# Reshaping a nanobody against an FMN-binding domain-containing protein

The target was an FMN-binding domain-containing protein, or possibly one domain of it, and the binder was a 113-residue nanobody.

Target sequence: MKKMLFILTFLINVLSFSALKNGIYSVEKKYDGNWSSFVKLTIKDGKIIGAQYDRRNQNGELFSMSQSSFRDVSLEISRNLVNTQNVNSVTGKDAKALSEFKELSNFLINKANNGEVGEFKM

Starting nanobody: DVQLVESGGGLVQPGGSLRLSCAASESIEGFLVMAWYRQGPGEQRELVAVINNGGKPKYADSVKGRFTISRDNAKNMVYLLMSNLRPEDTAVYYCNRLGLGPWGQGTQVTVSS

Backbone model:
């Protein structure tokens, strides 16, 4: 009886006591030519546990797979966000990529603040 | 690492009020969630209140309706306004980013007649 109540109470607190709705949030925005930029954030228990920044074309091919300098930039920025948990203090070598990443990430954080999990276009 | 310094605790009678403050060493504007925890004598640290980047709070059932968390991005402060305090609210209170980074020393709240 006490062990079952303790377990249930613990699970209820975890499920009902989240400042951000858990889920995968993604947004896509037209970049240039046939490319679109996108960010995908995985949020669990109030934290960004994963981040992806890339560009894809109409065929779904990723820019990072053919452009290693961009891949390095996108990984640097994504890892910095996960490490810092601060969308406004993210750093990176490429100012344009960083600015684009911050724009798309802030859009998703606003969705997360309001519990709007899903895929979005800007 | 972001340093968080708690203050505003003290001795208060049951039914009283206190406002706790949490000062951050850098801008909190981009922090996704800020939280208050407490640890009573001989107990584990427990989550009391959270507030997201958009200012929407959530509370533990034990404090709902009595405590109010807020954040002031311009002053780099997070607050916990505690009203109608009870002896069971006696604890060291900590501000943290959901376990990210080091814990501060906390601020003692003692509710006693």
């Amino acid at each position: 009886m006490k062990k079952m109540l303790f377990i249930l109470t613990f699970l209820i607190n975890v499920l009902s006591f989240s400042a951000l709705k858990n889920g995968i949030y993604s947004v896509e925005k037209k970049y240039d030519g046939n490319w679109s930029s996108f960010v995908k954030l995985t949020i669990k228990d109030g934290k960004i546990i994963g981040a992806q920044y890339d560009r894809r074309n109409q065929n779904g091919e990723l820019f990072s797979m053919s452009q290693s300098s961009f891949r390095d930039v996108s990984l640097e920025i994504s890892r910095n966000l996960v490490n810092t948990q601060n969308v406004n203090s993210v750093t990176g070598k490429d100012a344009k990529a960083l600015s684009e990443f911050k724009e798309l990430s802030n859009f998703l954080i606003n969705k997360a603040n309001n519990g709007e999990v899903g895929e979005f276009k800007m | 690492d972001v340093q968080l310094v708690e203050s505003g605790g003290g001795l208060v009678q049951p039914g009283g009020s206190l406002r706790l403050s949490c000062a951050a060493s850098e801008s909190i504007e981009g922090f996704l969630v800020m939280a208050w925890y407490r640890q009573g004598p001989g107990e584990q640290r427990e989550l009391v209140a959270v507030i997201n980047n958009g200012g929407k709070p959530k509370y533990a059932d034990s404090v709902k309706g009595r405590f109010t968390i807020s954040r002031d991005n311009a002053k780099n402060m997070v607050y916990l306004l505690m009203s109608n305090l009870r002896p069971e609210d006696t604890a060291v209170y900590y501000c943290n980013r959901l376990g990210l980074g080091p814990w501060g020393q906390g601020t003692q709240v003692t509710v006693s007649s």

The site on the target combined a loop from Ser16 to Leu20, a loop and strand from Asp45 to Ile48, the partly helical stretch from Thr84 to Asn88, and the helix residues Ile109 and Asn113. Numbering runs sequentially along each chain and follows no antibody scheme.

All structures were computed, and each effect came from comparing predicted interfaces rather than from measurement. Each design was made from the best one so far, called the parent sequence.

## Design 1: L98F

The L98F variant was predicted to bind about as strongly as the parent sequence and was not kept. In the binder's CDR3, Leu98 had rested against target Gly46 and made a backbone hydrogen bond to Lys47. Phenylalanine touched Asp45 and Gly46 but lacked that bond, perhaps an even trade.

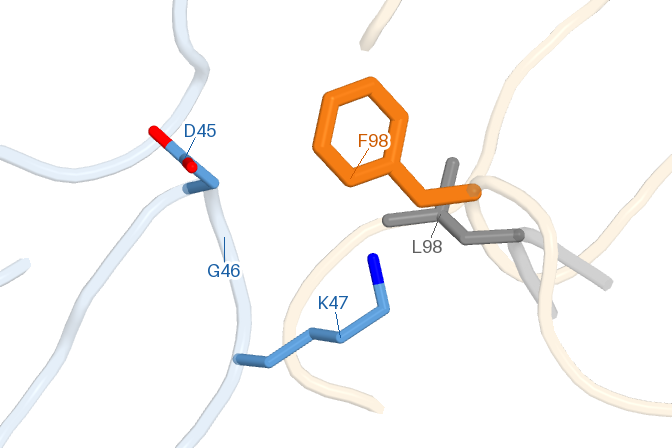
L98F beside target Asp45, Gly46 and Lys47, with the old side chain gray, the new one orange and target residues blue. Throughout, dashed lines are the polar contacts of just the one model drawn; only those that persist from model to model count as bonds in the text.

## Design 2: K58L

Introduced into CDR2, K58L severely compromised the predicted affinity. Lys58 had lain against target Phe17 and hydrogen-bonded to the backbone of Ser18. The variant could not be placed reliably on the target, possibly because leucine lacks lysine's reach and polar tip.

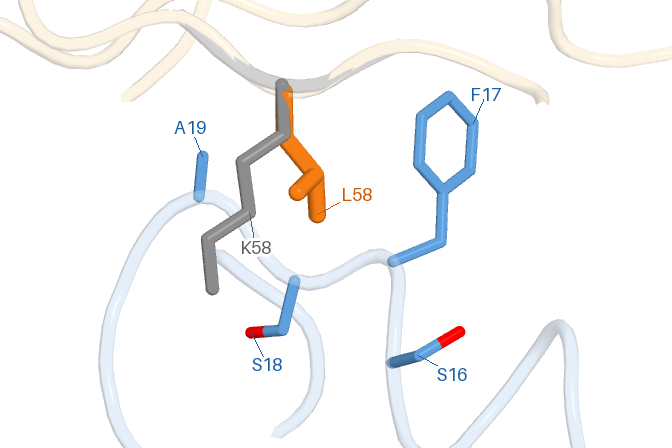
K58L overlaid on the parent's pose, near target Ser16 to Ala19.

## Design 3: L32Q/L100T

Under L32Q/L100T, modelled binding was far worse. Leu32 in CDR1 had nestled among target Leu20, Ile48 and Ile109, while Leu100 in CDR3 lay along Lys47 and Gln85. No dependable complex emerged. A polar amide probably suited that hydrophobic patch poorly, but neither swap was tested alone.

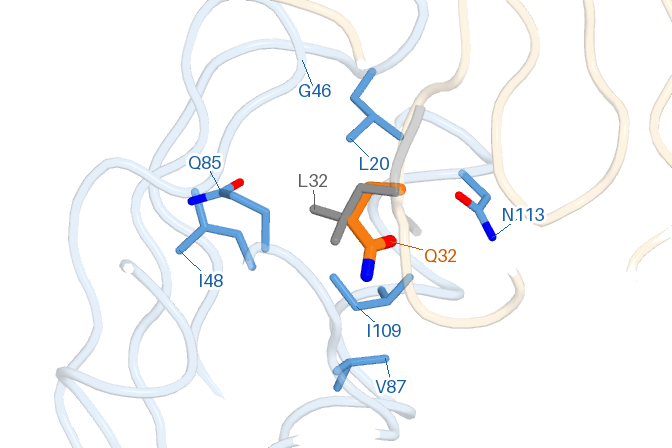
L32Q overlaid on the parent's pose, among target residues including Leu20, Ile48 and Ile109.

## Design 4: G30Y

When G30Y was made, predicted binding fell sharply. Gly30 in CDR1 had shared a backbone-to-backbone hydrogen bond with target Val87, whereas the variant's placement was uncertain. Such a close approach may have left no room for a ring.

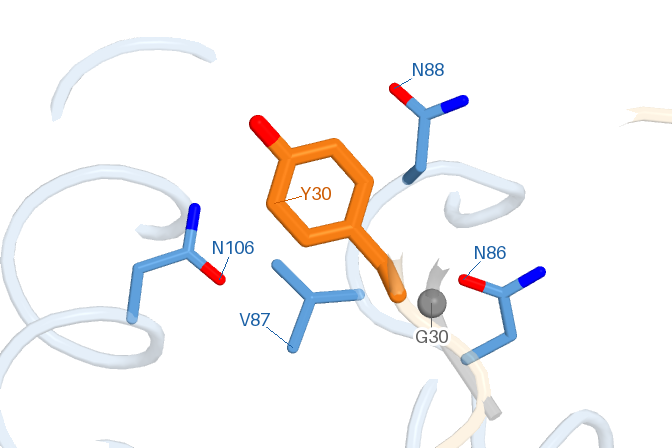
G30Y near target Asn86, Val87, Asn88 and Asn106.

## Design 5: N52T

Checked in silico, N52T looked like a major downgrade. Asn52 in CDR2 had hydrogen-bonded to the backbones of target Ala19 and Asn113, pressing against both residues and Leu20. With threonine, no convincing binding mode appeared. The shorter, branched side chain probably could not bridge loop and helix as the amide had.

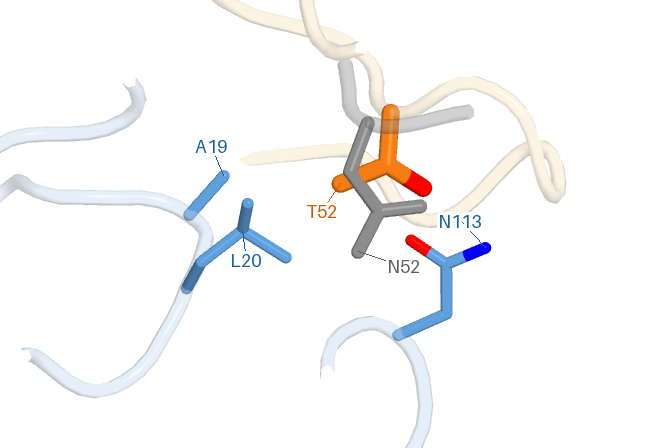
N52T beside target Ala19, Leu20 and Asn113.

## Design 6: N52T/L100A

In the calculations, N52T/L100A appeared to compromise binding badly. The binder gave up its bridging amide and the leucine beside target Lys47 and Gln85, and found no clear position. Since N52T was already damaging alone, this revealed little about L100A.

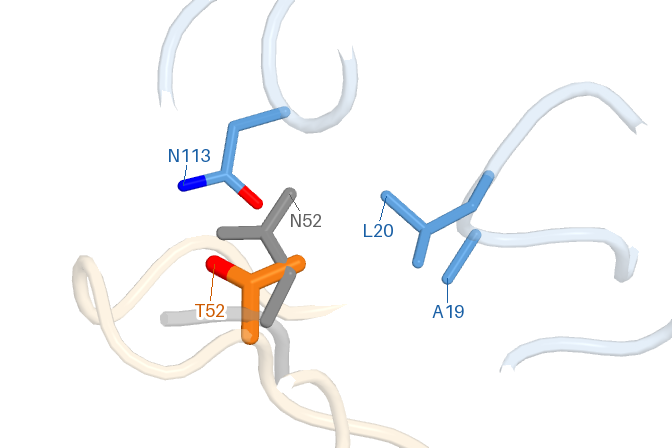
The N52T swap of this pair, with target Ala19, Leu20 and Asn113.

## Design 7: G30E/Y59M

The G30E/Y59M variant was predicted to bind far less strongly than the parent sequence. Its geometry was too uncertain to interpret. Tyr59 in CDR2 had only grazed target Phe17, so losing the glycine next to target Val87 seemed the likelier cause, although the swaps were not separated.

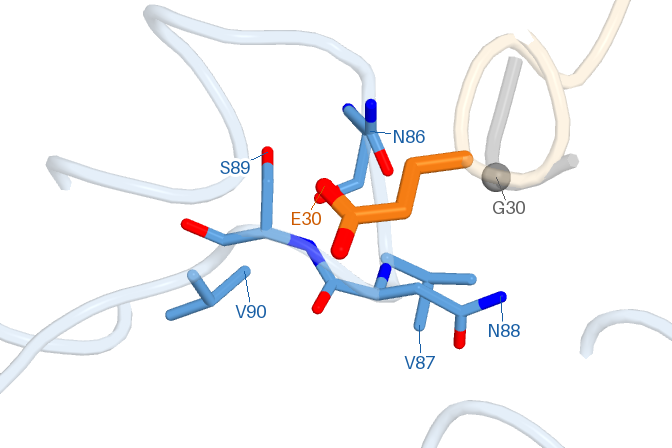
G30E overlaid on the parent's pose, near target Asn86 to Val90.

## Design 8: L100F

Introduced into CDR3, L100F lowered the expected affinity. Phenylalanine lay against target Lys47 and Gln85 just as leucine had, so the contacts did not explain the loss.

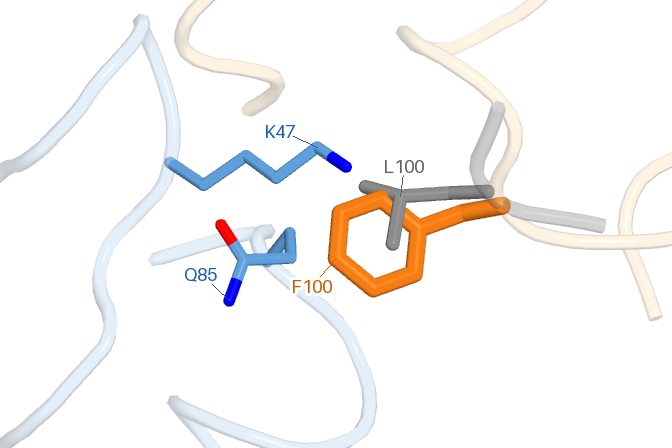
L100F beside target Lys47 and Gln85.

## Design 9: N53T

Under N53T, computed binding was worse. Asn53 in CDR2 had leaned on target Ile109, whereas threonine hydrogen-bonded to Asn113. The new bond may not have repaid the lost packing or the cost of fitting a branched side chain.

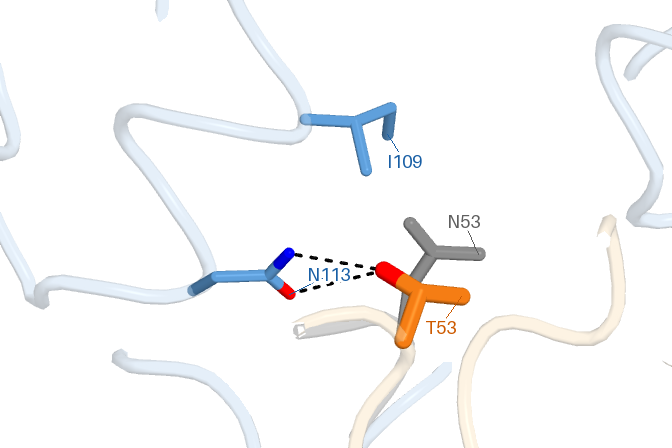
N53T beside target Ile109 and Asn113.

## Design 10: V50D

With V50D in the binder, predicted binding dropped steeply, and the starting nanobody remained the parent sequence. Val50 in CDR2 had sat against target Ala19, but the variant gave no trustworthy arrangement. Burying a carboxylate beside a methyl group would probably strip away its water without supplying a partner.

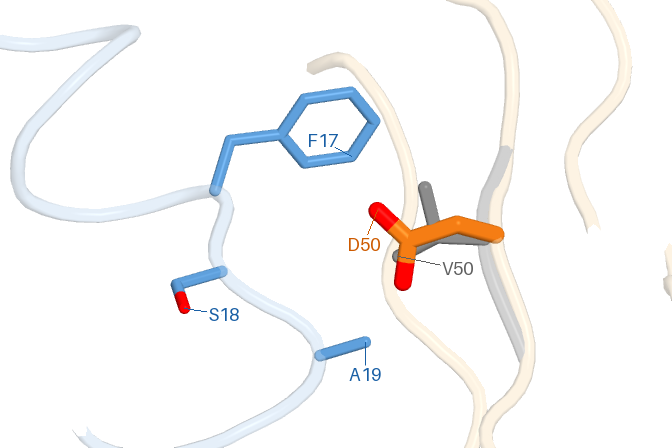
V50D overlaid on the parent's pose, near target Phe17, Ser18 and Ala19.

## Design 11: V33Q

Tested computationally, V33Q looked like an upgrade, and this design became the parent sequence. Val33 in CDR1 had touched target Ala19, Leu20 and Gly46. Glutamine lay along Ser18, Ala19 and Leu20, adding hydrogen bonds to Ser18 and the Ala19 backbone. Satisfying these polar groups apparently outweighed the loss of binder Leu98's backbone bond to target Lys47.

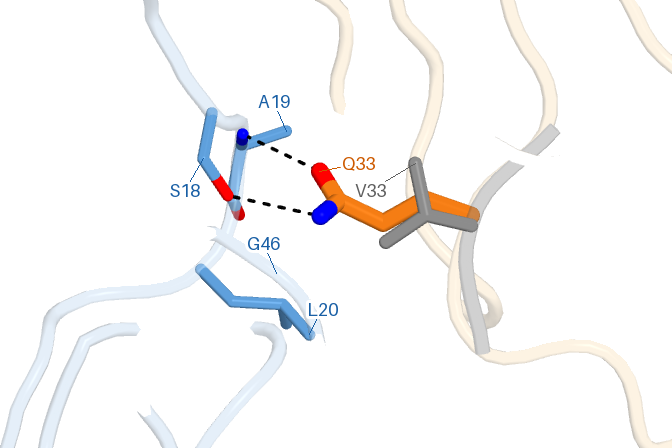
V33Q beside target Ser18, Ala19, Leu20 and Gly46.

## Design 12: K56T/L98F

According to the prediction, K56T/L98F boosted binding, and both swaps were carried forward. Position 56 in CDR2 only brushed target Ala19 and Asn113, before and after. Leu98 by now made only glancing contacts, whereas Phe98 settled against target Ser18 and Gly46. Elsewhere, binder Phe31 and Asn53 lost their packing against target Asn86 and Ile109, respectively.

The ring may have fitted better once Gln33 was present. However, L98F had been neutral in the starting nanobody and K56T was never tried alone, so neither could take the credit.

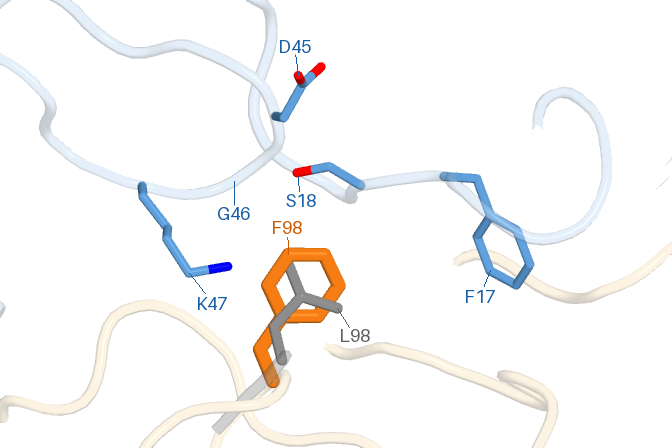
L98F among target Phe17, Ser18, Asp45, Gly46 and Lys47.

## Design 13: N53S

The N53S variant seemed, as modelled, to bind more strongly than the parent sequence, which it replaced. Asn53 had scarcely reached target Ile109 and Asn113. Serine hydrogen-bonded to Asn113, and binder Thr56 gained a bond to that residue's backbone.

Threonine at 53 had also bonded to Asn113 yet fared worse, so a hydroxyl alone was not the explanation. Serine's smaller size may have let CDR2 settle closer, or the intervening swaps may have changed what fitted.

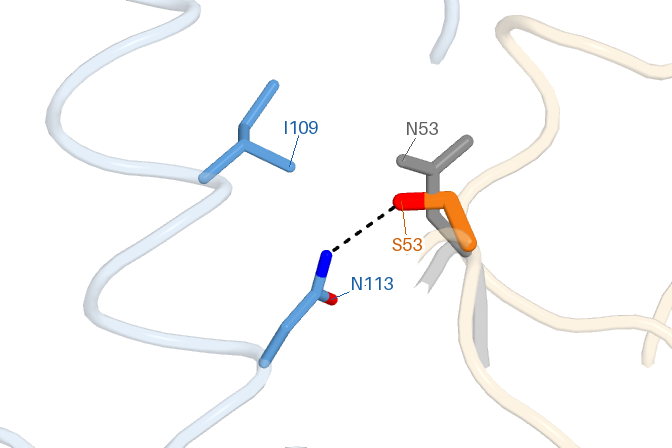
N53S beside target Ile109 and Asn113.

## Design 14: F98Y

Introduced into the binder, F98Y left the predicted affinity about the same and was not adopted. Tyrosine kept the packing against target Ser18 and Gly46 and added a hydrogen bond to the Phe17 backbone. That bond may merely have replaced one with water.

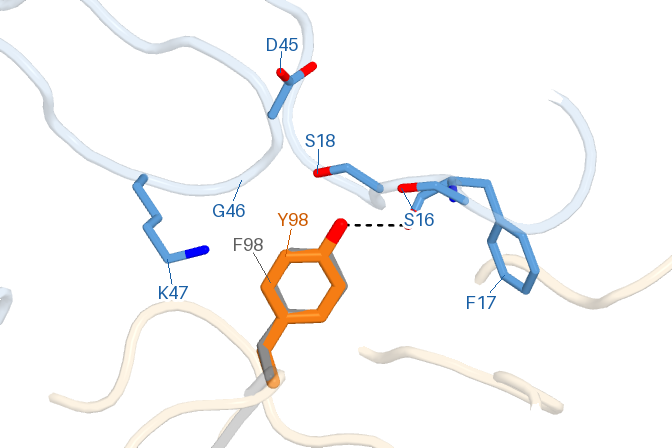
F98Y near target Ser16 to Ser18 and Asp45 to Lys47.

## Design 15: Q33G/V50I

Under Q33G/V50I, expected binding was much worse. Binder Gln33 had hydrogen-bonded to target Ser18 and the backbones of Ala19 and Gly46, while binder Val50 rested on Phe17 and Ser18. The variant had no well-defined placement. Glycine removed the amide and isoleucine may have crowded the target loop, but their shares could not be separated.

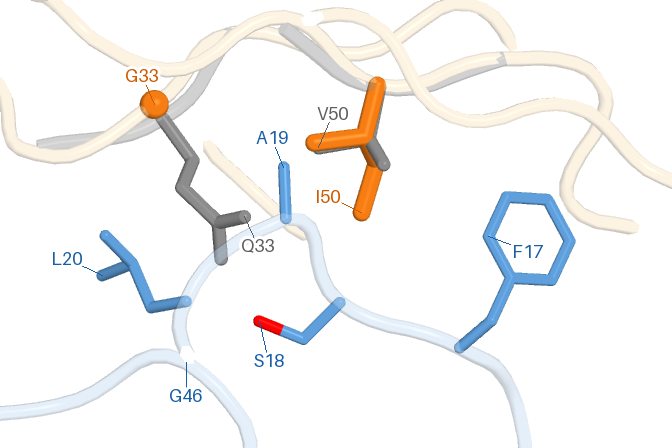
Q33G/V50I overlaid on the parent's pose, near target Phe17 to Leu20 and Gly46.

## Design 16: G30Y

When G30Y was made in the newer parent sequence, predicted binding again went far down, with no reliable complex. Gly30 now only skimmed target Gln85 to Asn88, so its earlier hydrogen bond could not be the whole story. Limited space, or a loop shape that needed glycine, would fit all the swaps tried here.

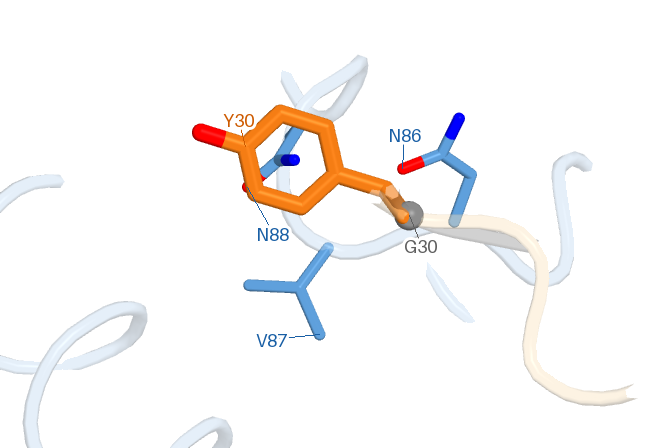
G30Y overlaid on the parent's pose, near target Asn86, Val87 and Asn88.

## Design 17: Y59R

Checked in silico, Y59R looked like a wash, and the parent sequence stayed. Both side chains made only slight contact with target Phe17, suggesting a peripheral position.

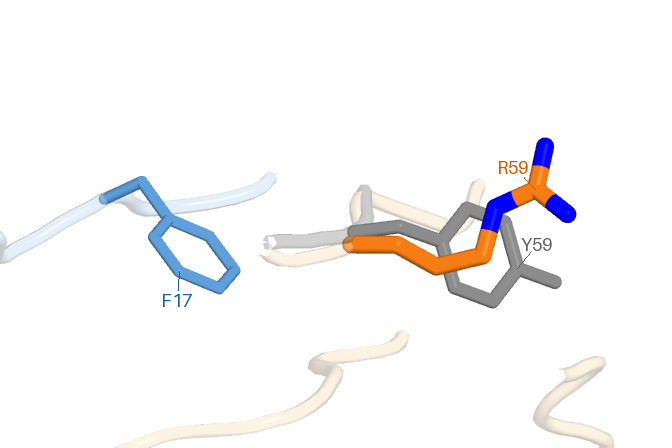
Y59R beside target Phe17.

## What this target wants from a binder

The best was design 13, carrying V33Q/N53S/K56T/L98F. Its interface was modelled with confidence, and its predicted binding was far better than the starting nanobody's.

Final nanobody: DVQLVESGGGLVQPGGSLRLSCAASESIEGFLQMAWYRQGPGEQRELVAVINSGGTPKYADSVKGRFTISRDNAKNMVYLLMSNLRPEDTAVYYCNRFGLGPWGQGTQVTVSS

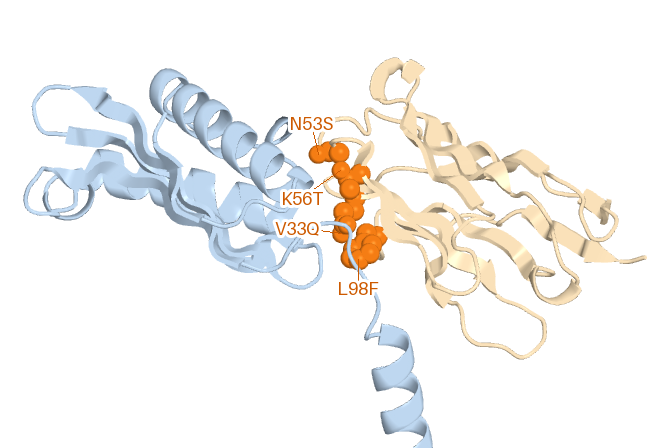
The final complex, with the target pale blue, the binder pale orange and the side chains changed from the start as orange spheres.

The predictions favored neutral polar side chains that reached the target's exposed backbone and polar groups. On the binder, these were Gln33 at target Ser18, Ala19 and Gly46, Asn52 bridging Ala19 and Asn113, and the small Ser53 and Thr56 beside Asn113. Binder Arg97, never varied, bonded to the backbone of target Thr84 and Gln85.

Around those bonds, the favored binder packed Leu32 into the target's hydrophobic patch of Leu20, Ile48 and Ile109. It set Val50 and Lys58 against target Phe17, Leu100 along Lys47 and Gln85, and either phenylalanine or tyrosine at 98 over Ser18 and Gly46.

The predictions argued against bulk in place of binder Gly30, aspartate at 50, threonine at 52, leucine at 58 and phenylalanine at 100. Paired swaps also cautioned against making Leu32 polar or removing the Gln33 side chain. An added hydrogen bond was not enough in itself, and seemed to help only when the side chain also suited its surroundings.